# A helical minibinder for proteasome assembly chaperone 4

A tryptophan sits on a strand of today's target, with leucines, aromatic rings and polar side chains around it. The protein is proteasome assembly chaperone 4 from Pteriomorphia, and our sequence may be just one domain of it. The structures and binding effects we discuss all come from computation, and none has been measured.

Here is the target: MSSMIEPQLKYHVFSDKIMDTVVNFQVLKLKDSFYVWIGSSNKLGNVTVAMPTKFSSVPSGSVLLGPSDSHCLTIAQRLAKKTGRQVFVSGTVDYNQLMLPLIEKRIGQELQNFPEKFYDPS

And here is the starting binder, 68 residues long: SEEIIIELMEELLEVIKENSSDKEIYKTLKRQLKEAKESIGDEEKMLEIFEDFLSDIIDYFLKQLFSQ

The predicted pose of the binder on its target:
Amino acid sequence: MSSMIEPQLKYHVFSDKIMDTVVNFQVLKLKDSFYVWIGSSNKLGNVTVAMPTKFSSVPSGSVLLGPSDSHCLTIAQRLAKKTGRQVFVSGTVDYNQLMLPLIEKRIGQELQNFPEKFYDPS
Amino acid sequence: SEEIIIELMEELLEVIKENSSDKEIYKTLKRQLKEAKESIGDEEKMLEIFEDFLSDIIDYFLKQLFSQ
């Protein structure tokens, strides 16, 4: 068995076709956090950050770039709550009411199946 | 806020260093990080550099996906 540990892969990319749109996901694993970009083009979009807090069940969140009413912030807060980690989320995917939950479900499936691509389990 | 931006840029640069043999993307991102650090106090300039930095990373990985 020549099973090789991929020696330093700190990024993970995947895609899915959601309601006739190919949506790309780029996950970059960081020291105690991770970054997820969600998009259908090469545009950066909004950039948001969320982190869990001991003072509230809702993680703290901030918009670093772009409008303050971004779906990216909601996704970042949910991922931070689920993982207990600081999470950056960016992207430009035009969401309709049906796409957003499908996008969140797809990220959740990937996190469940390959948690080591997002963070180092303790 | 500028502290968070710089910290993220530093961590992303390390990810690129560990995952890419492309010297040009690393050199470009390293220069951009230096420029961002020199722009502390000029939030507008720092945000422009940050946006370019992230866009270059996104573009790089998308090109890796499509150039196979």
């Amino acid at each position: 068995m020549s099973s090789m540990i991929e020696p330093q892969l700190k990024y993970h990319v995947f895609s899915d076709k959601i309601m006739d749109t190919v949506v790309n996901f780029q996950v970059l694993k960081l020291k105690d956090s991770f970054y997820v970009w969600i998009g259908s083009s090469n545009k950066l979009g909004n950039v948001t950050v969320a982190m869990p807090t001991k003072f509230s069940s809702v993680p703290s969140g901030s918009v670093l770039l772009g409008p303050s009413d971004s779906h990216c912030l909601t996704i970042a807060q949910r991922l931070a709550k689920k993982t207990g980690r600081q999470v950056f989320v960016s992207g430009t995917v035009d969401y309709n009411q049906l796409m957003l939950p499908l996008i969140e479900k797809r990220i959740g499936q990937e996190l469940q199946n390959f948690p080591e691509k997002f963070y180092d389990p303790s | 806020s500028e502290e968070i931006i710089i910290e993220l840029m530093e961590e992303l640069l390390e990810v690129i260093k560990e995952n890419s043999s492309d010297k040009e993307i690393y050199k470009t991102l390293k220069r951009q990080l230096k420029e961002a650090k020199e722009s502390i106090g000029d939030e507008e300039k720092m945000l422009e550099i940050f946006e370019d930095f992230l866009s270059d990373i996104i573009d790089y990985f998308l090109k890796q996906l499509f150039s196979q």

That tryptophan is the target's Trp37, and the binder meets the surface around it with its first and third helices. At each step we mutate the best binder so far, the parent sequence, and compare the result with it.

## Phe50 to Tyr

We begin in the third helix with Phe50 to Tyr. The phenylalanine rests against the target's Val47, Leu64 and Leu65.

The mutant underperforms by a wide margin in silico, and the model cannot place it reliably on the target. Tyrosine adds only a hydroxyl, but burying that group among hydrocarbon side chains is probably costly.

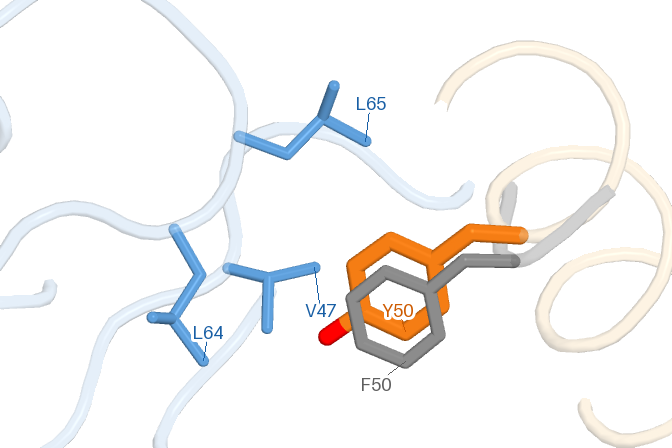
Phe50 to Tyr beside the target's Val47, Leu64 and Leu65, with the old side chain gray, the new one orange and target residues blue. Each close-up shows one of several predicted models, with close polar atoms joined by dashes; the text follows the consensus of the predictions, so the two can differ.

## Val15 to Trp

Over in the first helix, we change Val15 to Trp. This valine lies against the target's Lys10.

In silico, the result falls far below the parent sequence. No convincing complex emerges, perhaps because the indole ring needs much more room than valine leaves.

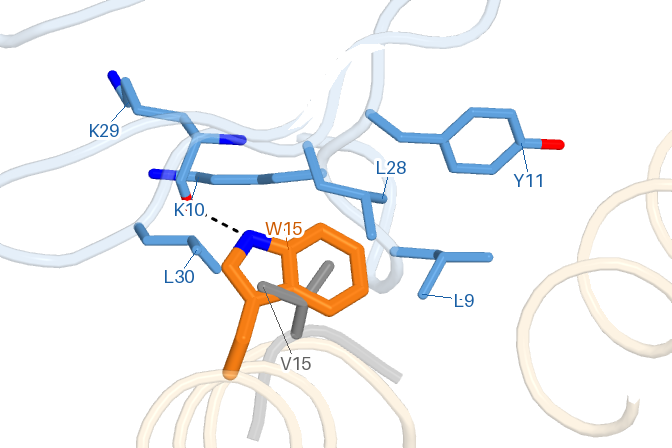
Val15 to Trp near the target's Lys10, Tyr11 and Leu28.

## Ile57 to Glu

Next is Ile57 to Glu, at a third-helix residue that just grazes the target's Gln26 and Leu28.

This one underperforms too, and its placement becomes uncertain. Even a lightly touching side chain may be too sheltered to carry a charge, or the isoleucine may support the binder's own fold.

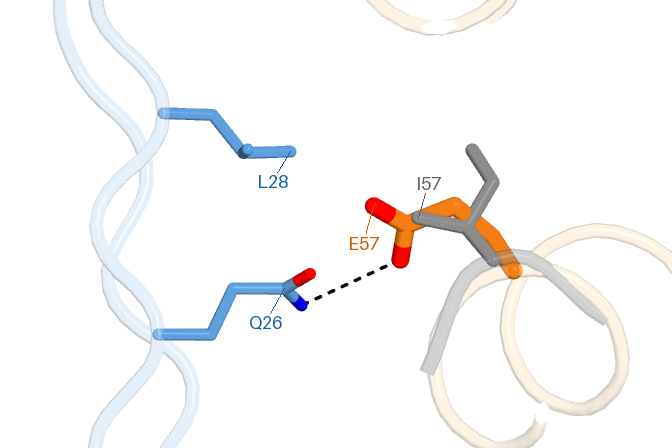
Ile57 to Glu with the target's Gln26 and Leu28.

## Leu65 to Ala

Near the end of the third helix, we take the binder's Leu65 to Ala. The leucine only brushes the target's Asn24.

Alanine outperforms it in silico and joins the parent sequence. It settles against the target's Val13, while the binder's Asn19 loses a hydrogen bond to the backbone of target Gln8. A small, helix-friendly residue may let this end sit more comfortably.

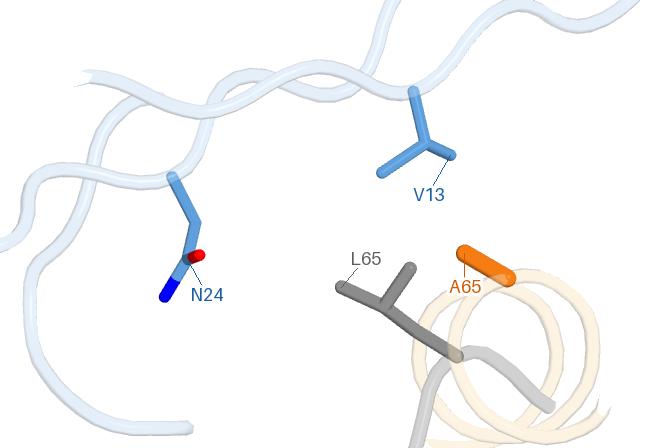
Leu65 to Ala near the target's Val13 and Asn24.

## Gln64 to Ala

One position back, we try Gln64 to Ala. The glutamine makes glancing contact with the target's Tyr11.

Here the mutant underperforms. Alanine has no lasting contact with the target and may simply be too short, though so light an original contact is thin evidence.

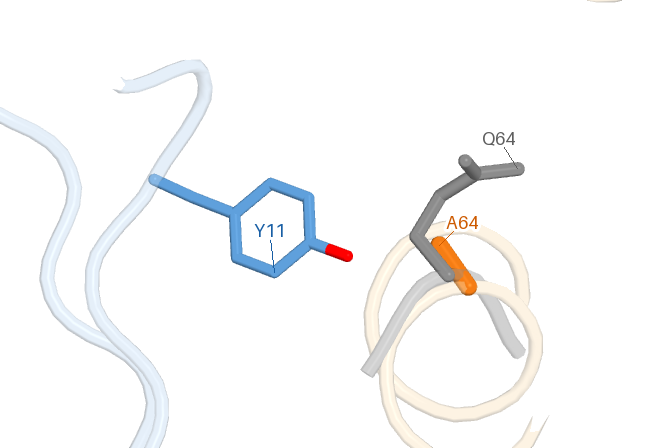
Gln64 to Ala beside the target's Tyr11.

## Phe66 to Asp

Now we change Phe66 to Asp, replacing a ring that scarcely reaches the target's Asn24.

The computed comparison favors the mutant, so we keep it. Aspartate holds no steady contact, but elsewhere binder Leu12 gains target Tyr35, Val15 gains Leu28, and Ile58 gains Asn42. The binder's Glu18 and Ala65 slip off target Lys10 and Val13, respectively. A largely exposed position plausibly suits a charge better than an oily ring.

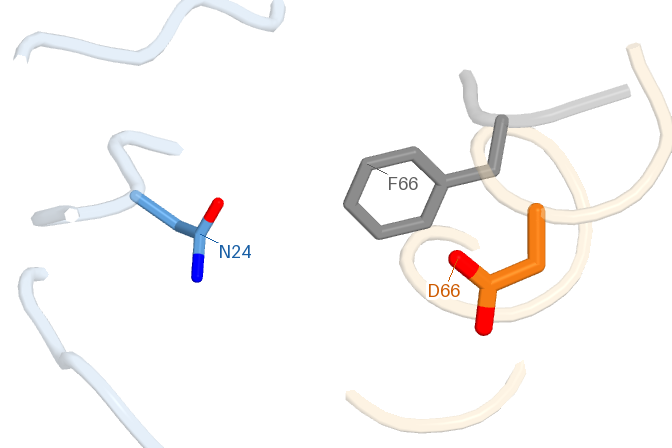
Phe66 to Asp near the target's Asn24.

## Glu51 to Leu

The binder's Glu51 leans on the target's Leu44 and Leu65, and our mutation is Glu51 to Leu.

It underperforms badly in silico, with no dependable binding arrangement. The neighboring leucines do not explain this. Perhaps glutamate offers them its hydrocarbon stem while its charged tip stays in water, which leucine cannot imitate.

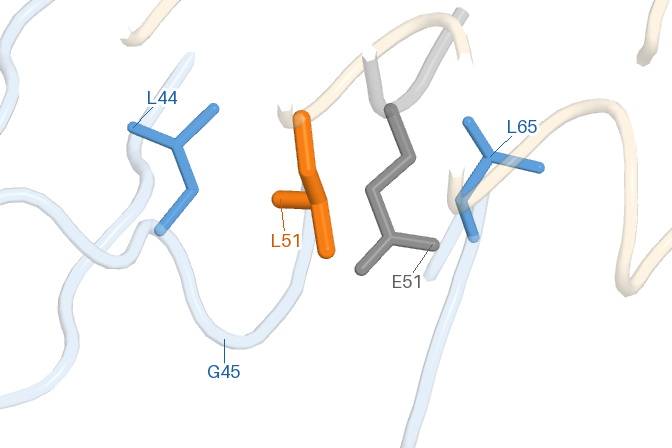
Glu51 to Leu with the target's Leu44, Gly45 and Leu65.

## Ile58 to Met

We come to the tryptophan with Ile58 to Met. The isoleucine nestles against the target's Trp37, Asn42 and Leu44, and its backbone hydrogen-bonds to target Gln26.

Methionine underperforms the parent sequence. It keeps those contacts and reaches target Lys43, and binder Phe50 picks up target Leu65. However, binder Val15 leaves target Leu28, and Glu51 leaves Leu44. The longer, more flexible chain may shift how the helices sit.

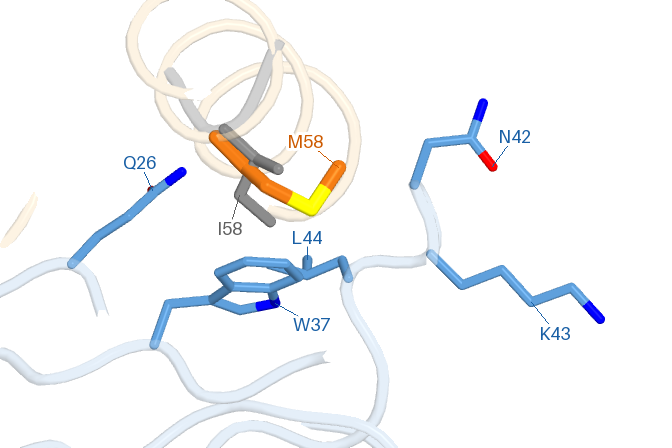
Ile58 to Met among the target's Gln26, Trp37, Asn42, Lys43 and Leu44.

## Asn19 to Met

Back in the first helix, we take Asn19 to Met. The asparagine touches the target's Leu9, Lys10 and Tyr11 and hydrogen-bonds to the Lys10 backbone.

The drop in silico is large. Methionine retains only Tyr11, while binder Leu12 and Leu54 lose target Tyr35, and Val15 loses Leu28. A long side chain may be hard to accommodate so close to the target's backbone.

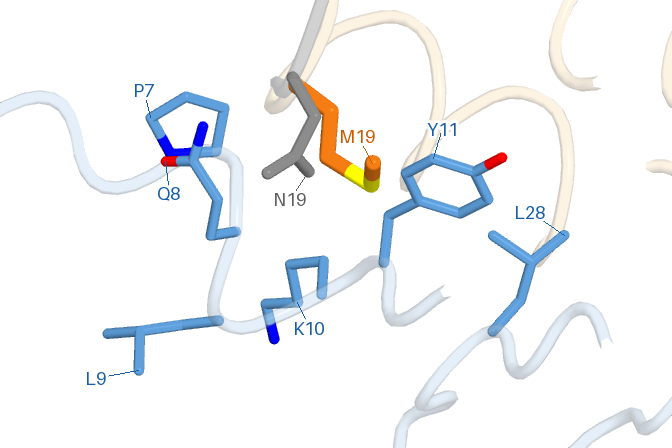
Asn19 to Met along the target's Pro7 through Tyr11, with Leu28.

## Phe50 to Tyr in the current parent sequence

We revisit Phe50 to Tyr, now with Ala65 and Asp66 in the binder. The ring here contacts the target's Val47 and Leu64.

Once again tyrosine heavily underperforms, and the complex is poorly defined. Seeing this in both backgrounds strengthens the inference that the patch disfavors a hydroxyl.

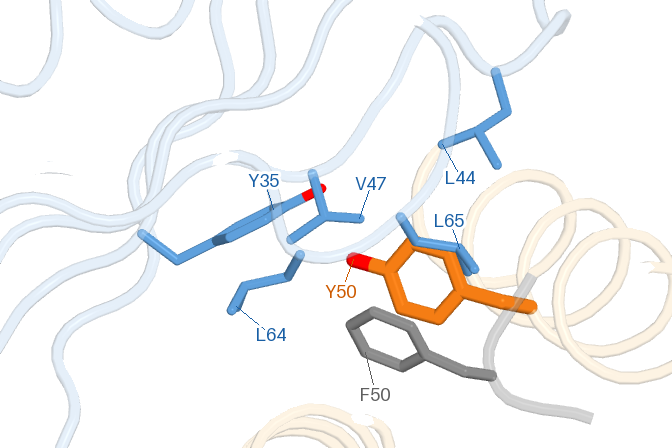
Phe50 to Tyr with the target's Tyr35, Leu44, Val47, Leu64 and Leu65.

## Ile58 to Ala

This step is Ile58 to Ala, shortening the side chain that meets the target's Trp37, Asn42 and Leu44.

The parent sequence far outperforms it in silico. The mutant finds no trustworthy position on the target, presumably because a methyl group leaves the space beside the tryptophan unfilled.

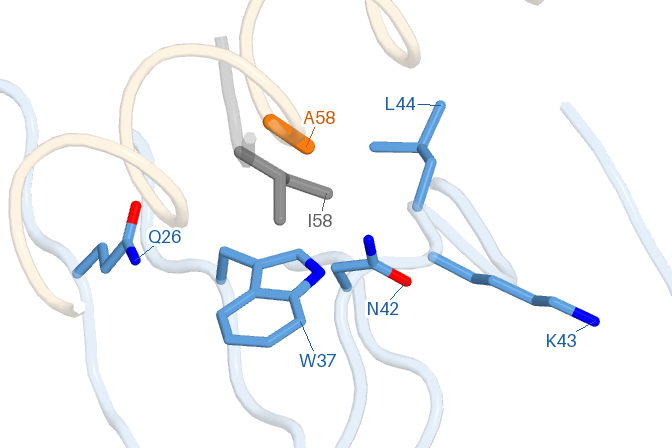
Ile58 to Ala facing the target's Trp37, Asn42 and Leu44.

## Ile58 to Gln

With Ile58 to Gln, we put an amide where isoleucine meets that same tryptophan and loop.

This also underperforms by a long way. Glutamine touches target Trp37 and hydrogen-bonds to the backbone of Lys43 and Leu44, but the bond to Gln26 goes. Binder Leu12, Val15 and Glu51 lose target Tyr35, Leu28 and Leu44, respectively. The new hydrogen bonds apparently cannot repay the lost nonpolar fit.

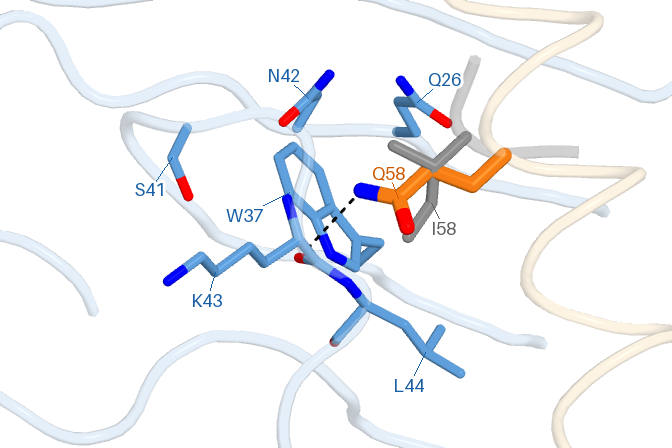
Ile58 to Gln with the target's Gln26, Trp37 and Ser41 through Leu44.

## Leu47 to Asp

Earlier in the third helix, we change Leu47 to Asp. This leucine lies against the target's Leu65.

Aspartate outperforms it in silico, and we carry the mutation forward. It still touches target Leu65, which now meets binder Phe50 instead of Glu51. The contacts offer no clear reason, though this position may be exposed enough to welcome a charge.

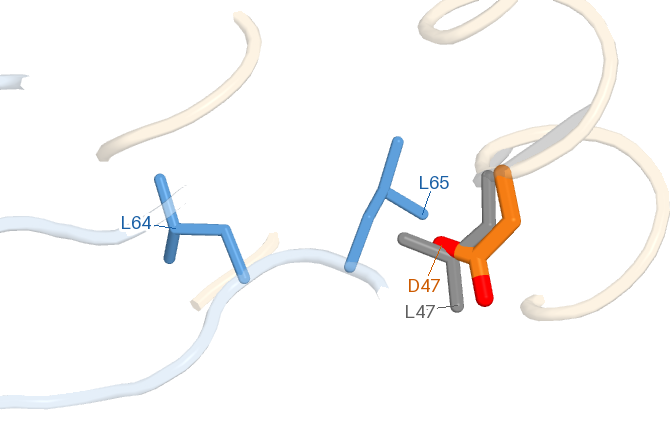
Leu47 to Asp beside the target's Leu64 and Leu65.

## Ile58 to Leu

Now consider Ile58 to Leu, an isomer of the residue lying against the target's Trp37, Asn42 and Leu44.

Even this close relative underperforms. It keeps Trp37 and Asn42 but loses Leu44 and the Gln26 hydrogen bond. Binder Glu18 gains a salt bridge to target Lys10, while Leu12 and Leu54 leave Tyr35, and Val15 leaves Leu28. Where the side chain branches seems to matter, along with its size and oiliness.

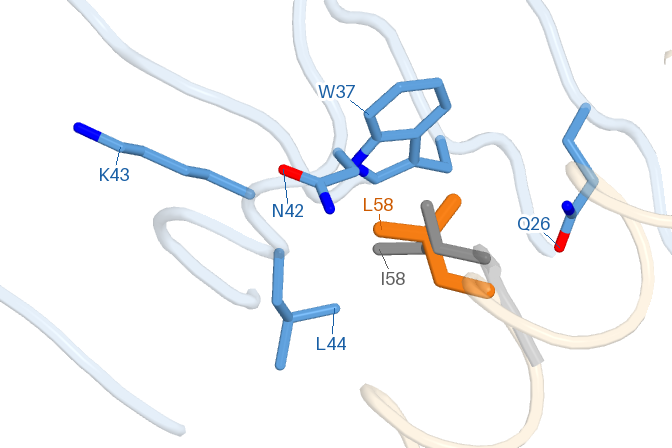
Ile58 to Leu among the target's Gln26, Trp37, Asn42, Lys43 and Leu44.

## Asp47 to Leu and Ala65 to Leu

This step restores the starting residues with Asp47 to Leu and Ala65 to Leu. The aspartate touches the target's Leu65, and the alanine currently has no stable partner.

Together they underperform severely in silico. The restored leucines contact target Leu65 and Val13, respectively, while binder Val15 loses target Leu28. We cannot divide the loss between them, but it agrees with the earlier single mutations.

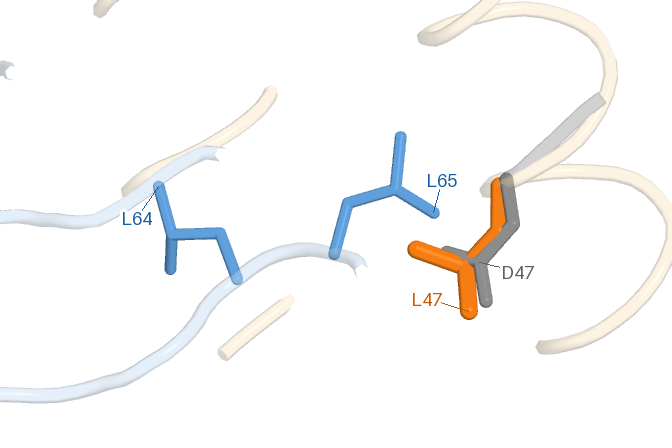
Asp47 to Leu near the target's Leu64 and Leu65.

## Asn19 to Val and Gln64 to Val

Here we pair Asn19 to Val with Gln64 to Val. The asparagine touches the target's Lys10 and Tyr11 and bonds to the Lys10 backbone, while the glutamine now has no persistent contact.

The pair outperforms in silico and enters the parent sequence. Val19 keeps both neighbors without the hydrogen bond, and Val64 skims target Tyr11. Binder Val15 loses target Leu28, and Leu62 loses Trp37. Compact nonpolar groups may suit the area around Tyr11, but neither mutation can be credited alone.

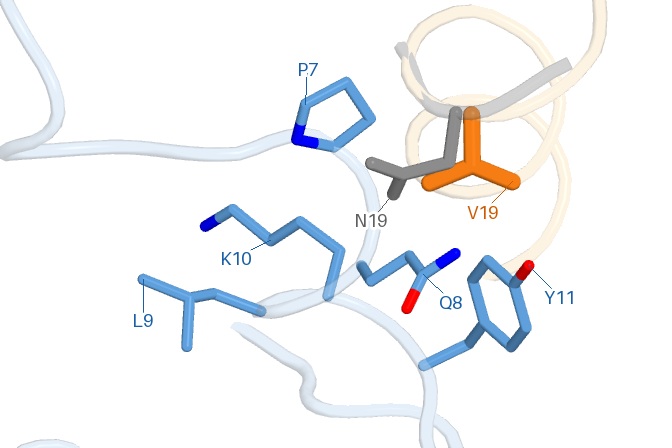
Asn19 to Val along the target's Pro7 through Tyr11.

## Glu11 to Asp

In the first helix, we shorten Glu11 to Asp. The glutamate rests on the target's Leu30 and hydrogen-bonds to the backbone of Lys31.

The two perform about equally in silico, so glutamate stays. Aspartate keeps Leu30 but loses the hydrogen bond. Binder Leu12 also reaches target Leu30, and Glu18 forms a salt bridge with Lys10, which may offset the loss.

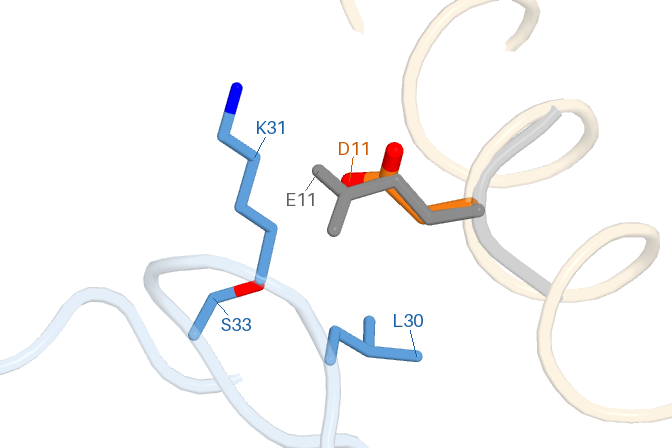
Glu11 to Asp with the target's Leu30, Lys31 and Ser33.

## What this target wants

Our best design carries Val19, Asp47, Val64, Ala65 and Asp66. It far outperforms the start in silico, with a confidently predicted interface.

Its sequence is: SEEIIIELMEELLEVIKEVSSDKEIYKTLKRQLKEAKESIGDEEKMDEIFEDFLSDIIDYFLKVADSQ

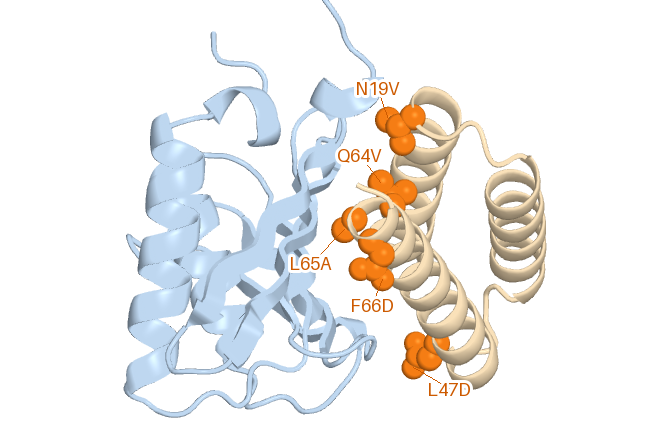
The final complex, with the target pale blue, the binder pale orange and side chains that differ from the start as orange spheres.

The predictions favor a closely fitted nonpolar face on the third helix. Binder position 58 prefers isoleucine against the target's Trp37 and Leu44, over smaller, longer, polar or differently branched alternatives. Position 50 prefers phenylalanine, without a hydroxyl, against the target's Val47, Leu64 and Leu65. Binder Leu54, Phe61 and Leu62 extend this face, and Ile4, Leu8 and Leu12 contribute from the first helix, though none of those is varied here.

Near the target's Lys10 and Tyr11, the predictions favor compact residues: valine at binder position 15, and valines at 19 and 64 as a pair. Around the edges they favor aspartate at 47 and 66, alanine at 65 and glutamate at 51, with either acid at 11.

They argue against bulky or long side chains at binder positions 15 and 19, glutamate at 57, alanine at 64, and leucine at 47, 51 or 65. A nearby target leucine is not reason enough to add another hydrophobic residue.